# A nanobody against a bacterial SnoaL-like protein

The target is a bacterial protein containing a SnoaL-like domain. Its binding site combines a helical stretch with nearby strand and loop residues.

Target sequence: MKRKEFIRQLLRCVDARDAGTFLAFLSNDVTFRFGNSEAVRGKAEVHTVVDLFFQSIRSLRHDILEQWEQGDASICHGLVTYTRVDSSTLTVPFANIFNFKDELISEYYIFADVSELHKAPQLAHPTK

Starting nanobody (VHH): QVQLQESGGGLVQPGGSLRLSCAASGFTFSDSPMRWYRQAPGEEREFVAFISSSGGYTNYADSVKGRFTISRDNGKNTLYLQMNSLKPEDTAVYFCVAQLDFFRFSWGQGTQVTVSS

A model of the two together, with the target as the first chain:
């Protein structure tokens, strides 16, 4: 399977919130990291944090704009839309860097600013 | 530094009630979805209840639905679990869990609940 299509299928599993199938794309010793957070290591720990995250939202969808490959590295970026539990949405740019080992993802780095995802809605009032 | 401290556990008879509290500090509590989990001896940790950061959405495990109520006071940085109609099967260590970021979670030390006659 070509790596660009592998990554597209992985993100479809994420968008379906199918953690079990999602984990099949990862090596057993995977490093999974979001931004500045400490890395999460191994499939079992990734499963735990991903399941906890899926509980906090209604849905998500990735729209990939571009993908690149060099050697065992694959990069994608685009827009991700989260639907909150109150049905409001947040759309932000994202980038993912993947490194492969033996046809599976061994490193999975996520870059996106999701600081507004769980904040209480801020009322937009005219000032002045 | 993130701190989560559960309290309110204890020994109670079947059919009794307990209210658990979790005092939170070191993060913006009002921005954090919160959860209760529990773990009986020799078992995996089990989801109990979820509450959104605003408190406007809650969800429960089927085994506790109708008996347990999760709530929060964002002015006091405190999470609660009201447990009614307690059963021996509810015996476990109960953990407060904070979602600090997208995939970053902090767990309290737990409080023991024992339901026996």
């Amino acid at each position: 399977m070509k790596r660009k299509e592998f990554i597209r299928q992985l993100l479809r599993c994420v968008d379906a919130r199918d953690a079990g199938t999602f984990l099949a794309f990862l090596s057993n010793d995977v490093t999974f990291r979001f931004g500045n957070s400490e890395a999460v290591r191994g499939k079992a720990e990734v499963h735990t944090v991903v399941d906890l995250f899926f509980q906090s939202i209604r849905s998500l969808r990735h729209d990939i704009l571009e993908q690149w490959e060099q050697g065992d590295a694959s990069i994608c970026h685009g827009l991700v839309t989260y639907t909150r539990v109150d049905s409001s949405t947040l759309t932000v740019p994202f980038a993912n860097i993947f490194n492969f080992k033996d046809e599976l993802i061994s490193e999975y780095y996520i870059f996106a600013d999701v600081s507004e995802l769980h904040k209480a809605p801020q009322l937009a009032h005219p000032t002045k | 530094q993130v701190q989560l401290q559960e309290s309110g556990g204890g020994l109670v008879q079947p059919g009794g009630s307990l209210r658990l509290s979790c005092a939170a500090s070191g993060f913006t509590f009002s921005d954090s979805p919160m959860r209760w989990y529990r773990q009986a001896p020799g078992e995996e940790r089990e989801f109990v209840a979820f509450i959104s950061s605003s408190g406007g959405y809650t969800n429960y495990a089927d085994s506790v639905k109708g008996r347990f109520t999760i709530s929060r006071d964002n002015g006091k940085n405190t999470l609660y679990l009201q447990m009614n109609s307690l059963k021996p099967e509810d015996t476990a260590v109960y953990f407060c869990v904070a979602q600090l970021d997208f995939f970053r979670f902090s767990w309290g030390q737990g409080t023991q609940v024992t339901v026996s006659s």

Residues are numbered sequentially along each chain, without an antibody numbering scheme. All structures and outcomes here come from computation, and none has been measured. Each design is built from and compared with the working design, the best so far.

## Facing the target's Ser56 and His118

The first design puts lysine in place of Phe50 in the binder's CDR2 and methionine in place of Phe102 in CDR3. Phe50 rests against the target's Ser56, while Phe102 meets its Phe34, Phe53, Tyr82, Val114 and Leu117. In short, much weaker binding is predicted. The model cannot place the nanobody reliably, and neither swap can be blamed alone.

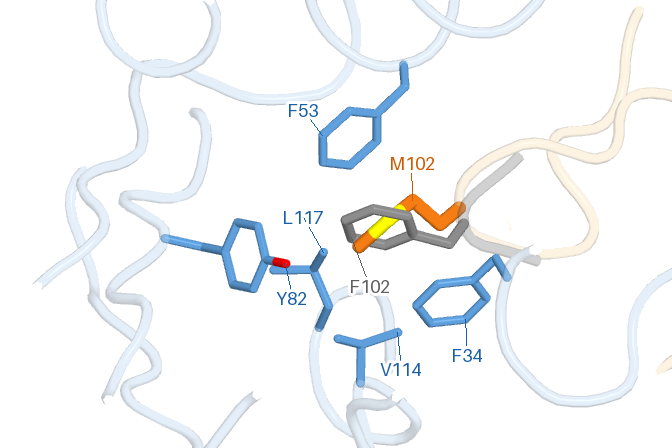
Methionine in place of Phe102 near the target's Phe34, Phe53, Tyr82, Val114 and Leu117, with the old side chain gray, the new one orange and target residues blue. Here and below, any dashes link polar atoms that lie close in one sampled model; the text counts only contacts that most of the models share.

Next comes alanine in place of Pro33, a CDR1 residue touching the target's His118. In this model, the swap appears to leave the nanobody far worse at binding. Its position on the target becomes uncertain. Proline's ring may matter in this setting, for contact or for loop shape.

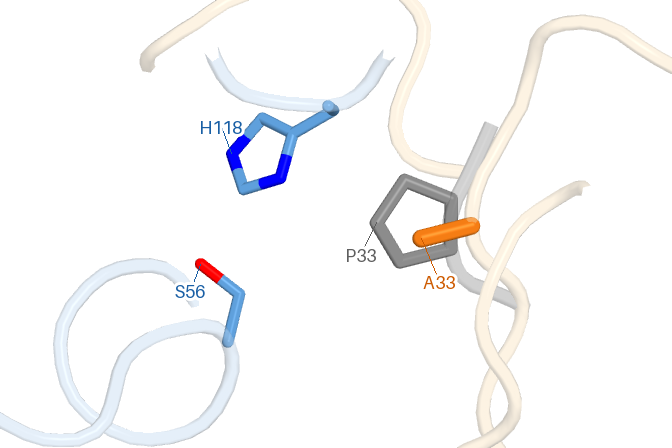
Alanine in place of Pro33, with the target's Ser56 and His118.

Ser53 in CDR2 hydrogen-bonds to the backbone of the target's His118. With aspartate in place of Ser53, the predicted association is much weaker than in the working design. No dependable arrangement emerges. One possibility is that the serine hydroxyl donates a hydrogen bond, which a carboxylate cannot do.

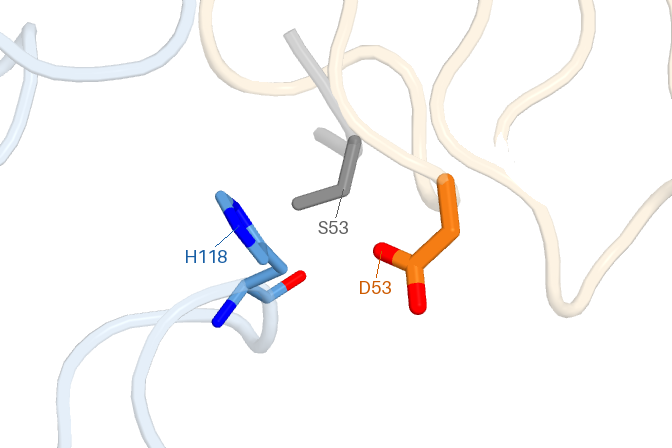
Aspartate in place of Ser53, with the target's His118.

Another design tries leucine in place of the binder's Pro33, again beside the target's His118. The swap is predicted to destabilize the complex, and the docking is uncertain. Since both a smaller and a larger side chain lose here, size alone seems a poor explanation.

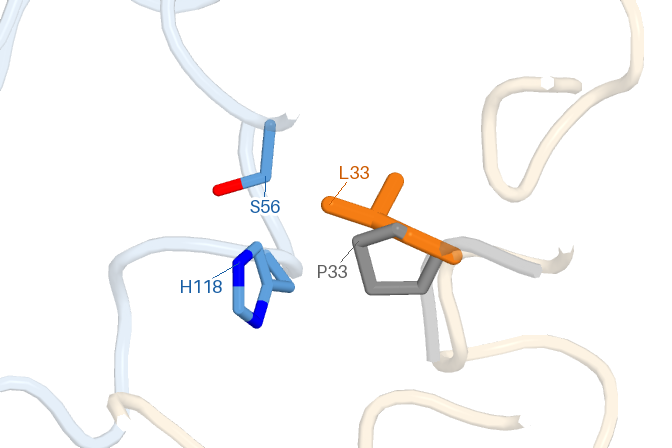
Leucine in place of Pro33, with the target's Ser56 and His118.

With aspartate in place of Phe50, CDR2 exchanges the ring lying against the target's Ser56 for a short acid. This complex is expected to hold together far less tightly than the working design's. The model finds no trustworthy placement. A charge may be a poor substitute for a broad aromatic surface, and the starting sequence remains the working design.

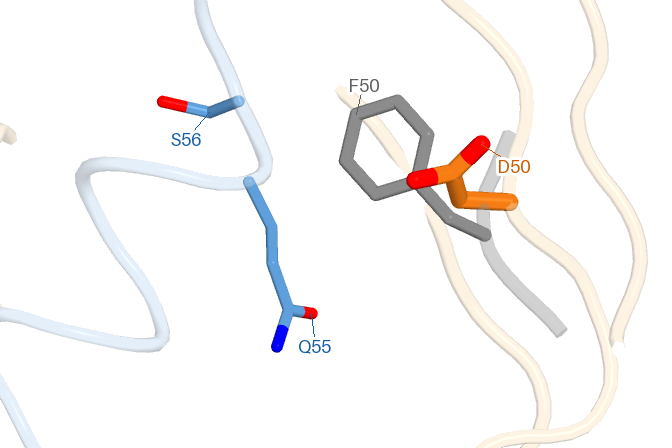
Aspartate in place of Phe50, with the target's Gln55 and Ser56.

## CDR3 and CDR1 along the helix and loops

Serine in place of Phe102 removes the CDR3 ring that lies among the target's Phe34, Phe53, Tyr82, Val114 and Leu117. The model says this swap should make binding much tighter. Of those neighbors, serine keeps only Phe53, so the contacts do not explain the gain. Perhaps the ring crowds the site and a small residue lets the loop settle. This becomes the working design.

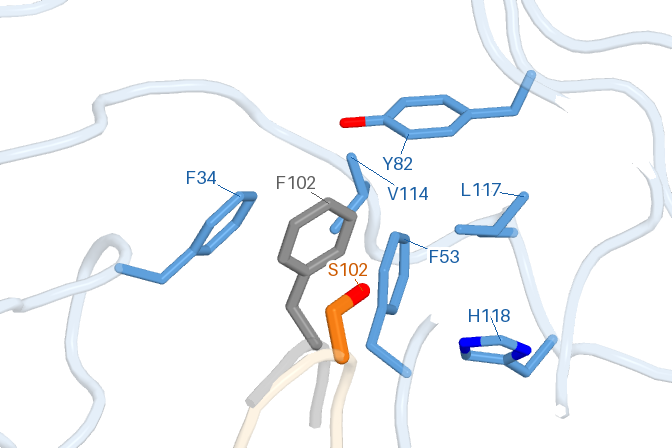
Serine in place of Phe102, with the target's Phe34, Phe53, Tyr82, Val114, Leu117 and His118.

Farther along CDR3, Phe105 covers Val49 and Leu52 of the target's helix. The forecast for methionine in place of Phe105 is much poorer binding. Methionine reaches Leu52 but loses Val49. A flat, rigid ring may cover this nonpolar surface better than a flexible chain.

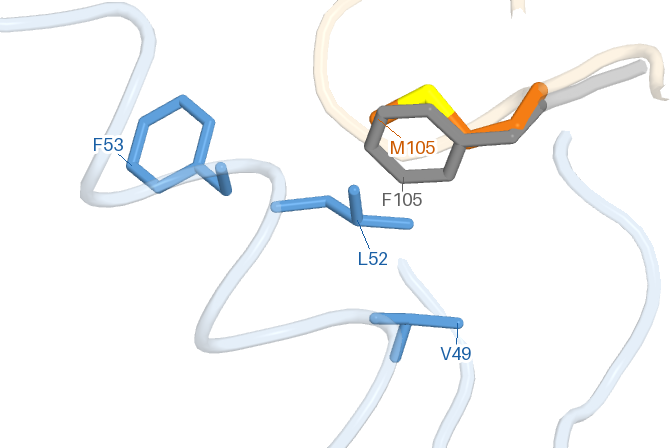
Methionine in place of Phe105, with the target's Val49, Leu52 and Phe53.

Isoleucine in place of Asp31 alters a CDR1 residue that contacts the target's Lys119. As modelled, the nanobody becomes a far poorer binder. Isoleucine only grazes the target's His118, and the lysine contact disappears. The loss of a favorable pairing of opposite charges may contribute.

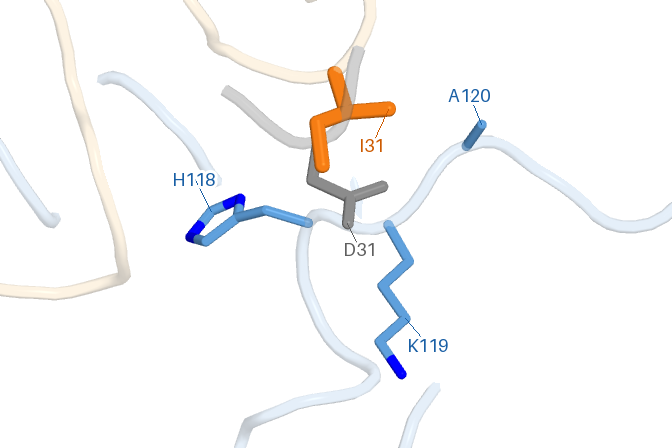
Isoleucine in place of Asp31, with the target's His118, Lys119 and Ala120.

The next design combines tyrosine in place of Arg35 in CDR1 with leucine in place of Phe103 in CDR3. Arg35 lies against the target's Leu52 and hydrogen-bonds to its backbone and to Gln55. Phe103 contacts the target's Phe32, Phe34, Val49, Val50 and Phe53. In this variant, the computed association is stronger than in the working design, and both swaps are carried forward.

Tyr35 retains both interactions with Leu52 but not the bond to Gln55. Leu103 meets the target's Phe34, Phe53 and Val114, while its backbone hydrogen-bonds to Ser37. In the framework, Tyr37 exchanges its bond to the target's Gln55 for bonds to Asp51 and the Leu52 backbone, and Glu44 gains one to the target's His47. The binder's Asp31 and Pro33 lose their hold on Lys119 and His118. The nanobody seems to reseat along the helix, though neither swap can take the credit alone.

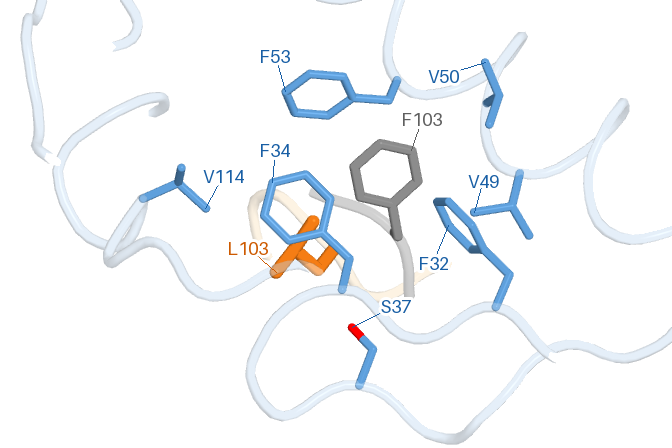
Leucine in place of Phe103, with target residues including Phe34, Ser37, Phe53 and Val114.

## The middle of CDR3

Threonine in place of Ser102 is now paired with proline in place of Leu103. In the working design, Ser102 touches the target's Val114 and hydrogen-bonds to its backbone and to His118, while Leu103 engages Phe34, Phe53, Val114 and Ser37. The calculated effect is a less stable complex.

Thr102 touches Val114 and His118 without the hydrogen bonds, and Pro103, which has no backbone NH to donate, keeps only Phe34. The binder's Pro33 regains His118, but its Gln99 loses both Ser56 and His118. The lost bonds may explain the decline, although the swaps are not separated.

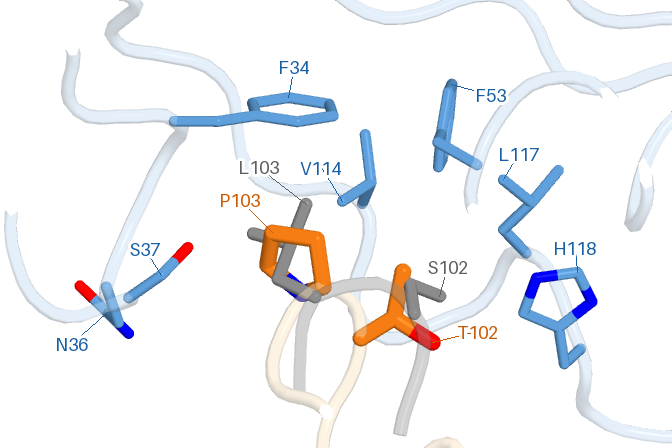
Threonine in place of Ser102 and proline in place of Leu103, with target residues including Phe34, Ser37, Phe53, Val114 and His118.

A further design joins threonine in place of Ser102, the partner of the target's Val114 and His118, with isoleucine in place of Phe105, which now touches only Leu52. The complex is predicted to be far looser than the working design's.

Thr102 shifts to the target's Phe53, and Ile105 meets both Val49 and Leu52, so reaching Val49 is apparently not sufficient. Several contacts from the starting design return, but the binder's Tyr37 and Glu44 lose their bonds to the target's Leu52 backbone and His47. The newer seating may be partly undone, by either swap or both.

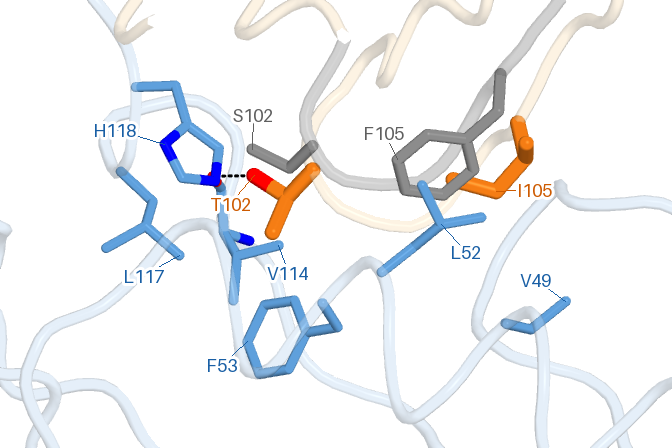
Threonine in place of Ser102 and isoleucine in place of Phe105, with target residues including Val49, Leu52, Phe53, Val114 and His118.

## Across the three CDRs

Serine in place of Pro33 revisits a CDR1 residue that now only brushes the target's His118. Put briefly, the prediction is better binding. Ser33 makes no lasting contact, but the binder's Phe50 gains one with the target's Gln55. The benefit is probably indirect. Alanine and leucine were tried when the proline still lay against His118, so the contrast may reflect the changed surroundings as much as serine itself. This becomes the working design.

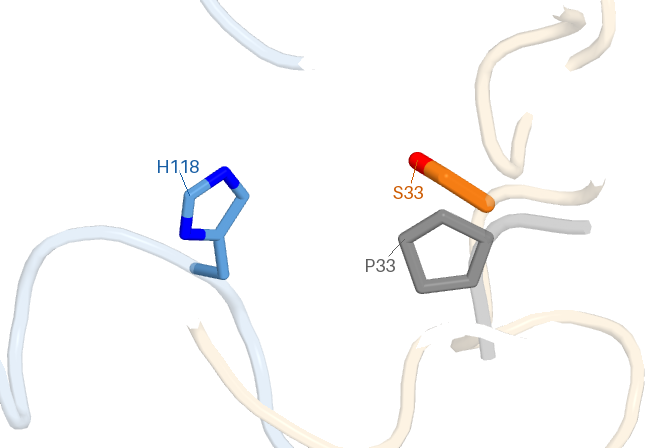
Serine in place of Pro33, with the target's His118.

Histidine in place of Ser102 replaces a CDR3 residue that touches the target's Val114 and His118 and hydrogen-bonds to the latter. The modelled nanobody is left much worse at binding. Histidine touches both neighbors but bonds to the Val114 backbone instead. The binder's Gln99 loses the target's Ser56 and His118, and its Tyr37 loses the bond to the Leu52 backbone. As with phenylalanine, a ring here may be too bulky.

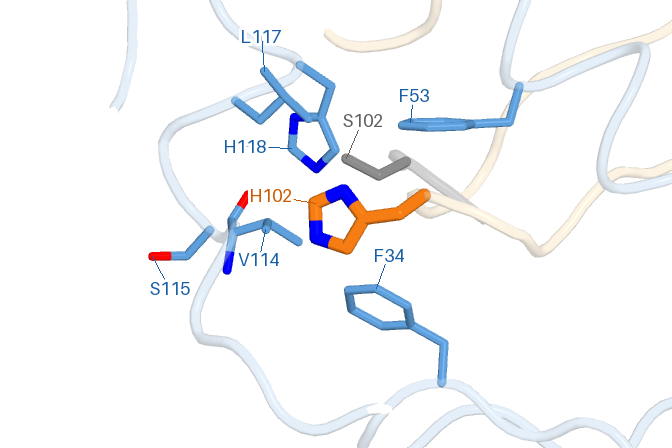
Histidine in place of Ser102, with target residues including Phe53, Val114, Leu117 and His118.

Aspartate in place of Arg104 reverses the charge of a CDR3 residue with no persistent target contact. In this variant, predicted binding is about as strong as in the working design. Aspartate also stays clear of the target, which probably explains the tolerance. The swap is not kept.

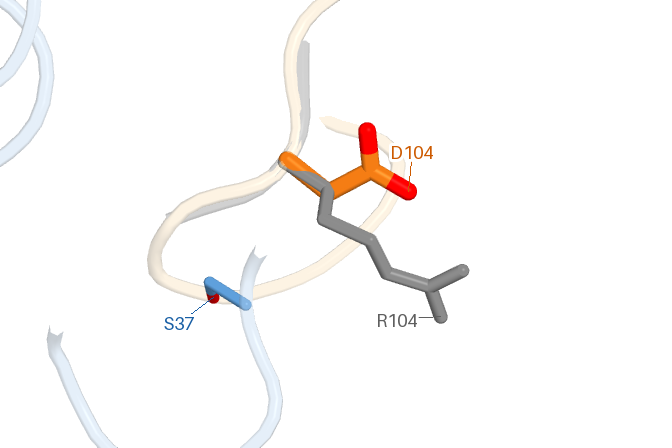
Aspartate in place of Arg104, with the target's Ser37.

Tyrosine in place of Phe50 adds a hydroxyl to the CDR2 ring lying against the target's Gln55 and Ser56. The computed stability of the complex is essentially unchanged. Tyrosine makes the same contacts, suggesting that the ring is what matters, and phenylalanine stays.

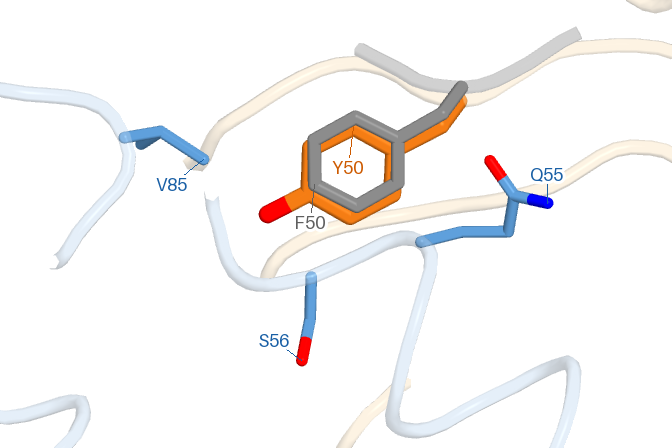
Tyrosine in place of Phe50, with the target's Gln55, Ser56 and Val85.

## The whole interface

The best design carries serine in place of Pro33, tyrosine in place of Arg35, serine in place of Phe102 and leucine in place of Phe103. It is predicted to bind far better than the starting nanobody, with a confidently modelled interface.

Final sequence: QVQLQESGGGLVQPGGSLRLSCAASGFTFSDSSMYWYRQAPGEEREFVAFISSSGGYTNYADSVKGRFTISRDNGKNTLYLQMNSLKPEDTAVYFCVAQLDSLRFSWGQGTQVTVSS

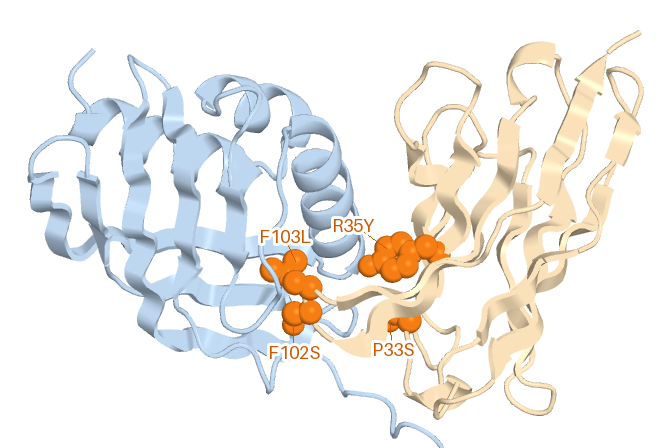
The final complex, with the target pale blue, the binder pale orange and side chains that differ from the start as orange spheres.

The predictions favor a binder that covers the target's helix with aromatic side chains. The binder's Tyr35, Tyr37, Phe105 and Trp107 gather around the target's Leu52, while Phe47 meets Gln55 and either phenylalanine or tyrosine at position 50 spans Gln55 and Ser56. Hydrogen bonds run alongside, from the binder's Tyr35 and Tyr37 to the Leu52 backbone, Tyr37 to Asp51, Glu44 to His47, Asn59 to Gln55 and Gln99 to Ser56. Several of these binder positions were never varied.

In CDR3, the predictions favor a small polar serine at 102, beside the target's Val114 and His118, and a nonpolar residue such as leucine at 103, against its Phe34 and Phe53. Serine suits binder position 33 in the final setting, and position 104 tolerates either charge. They disfavor rings at 102, methionine at 105 and aspartate at 50, as well as aspartate at 53 and isoleucine at 31 in the earlier designs where those were tried.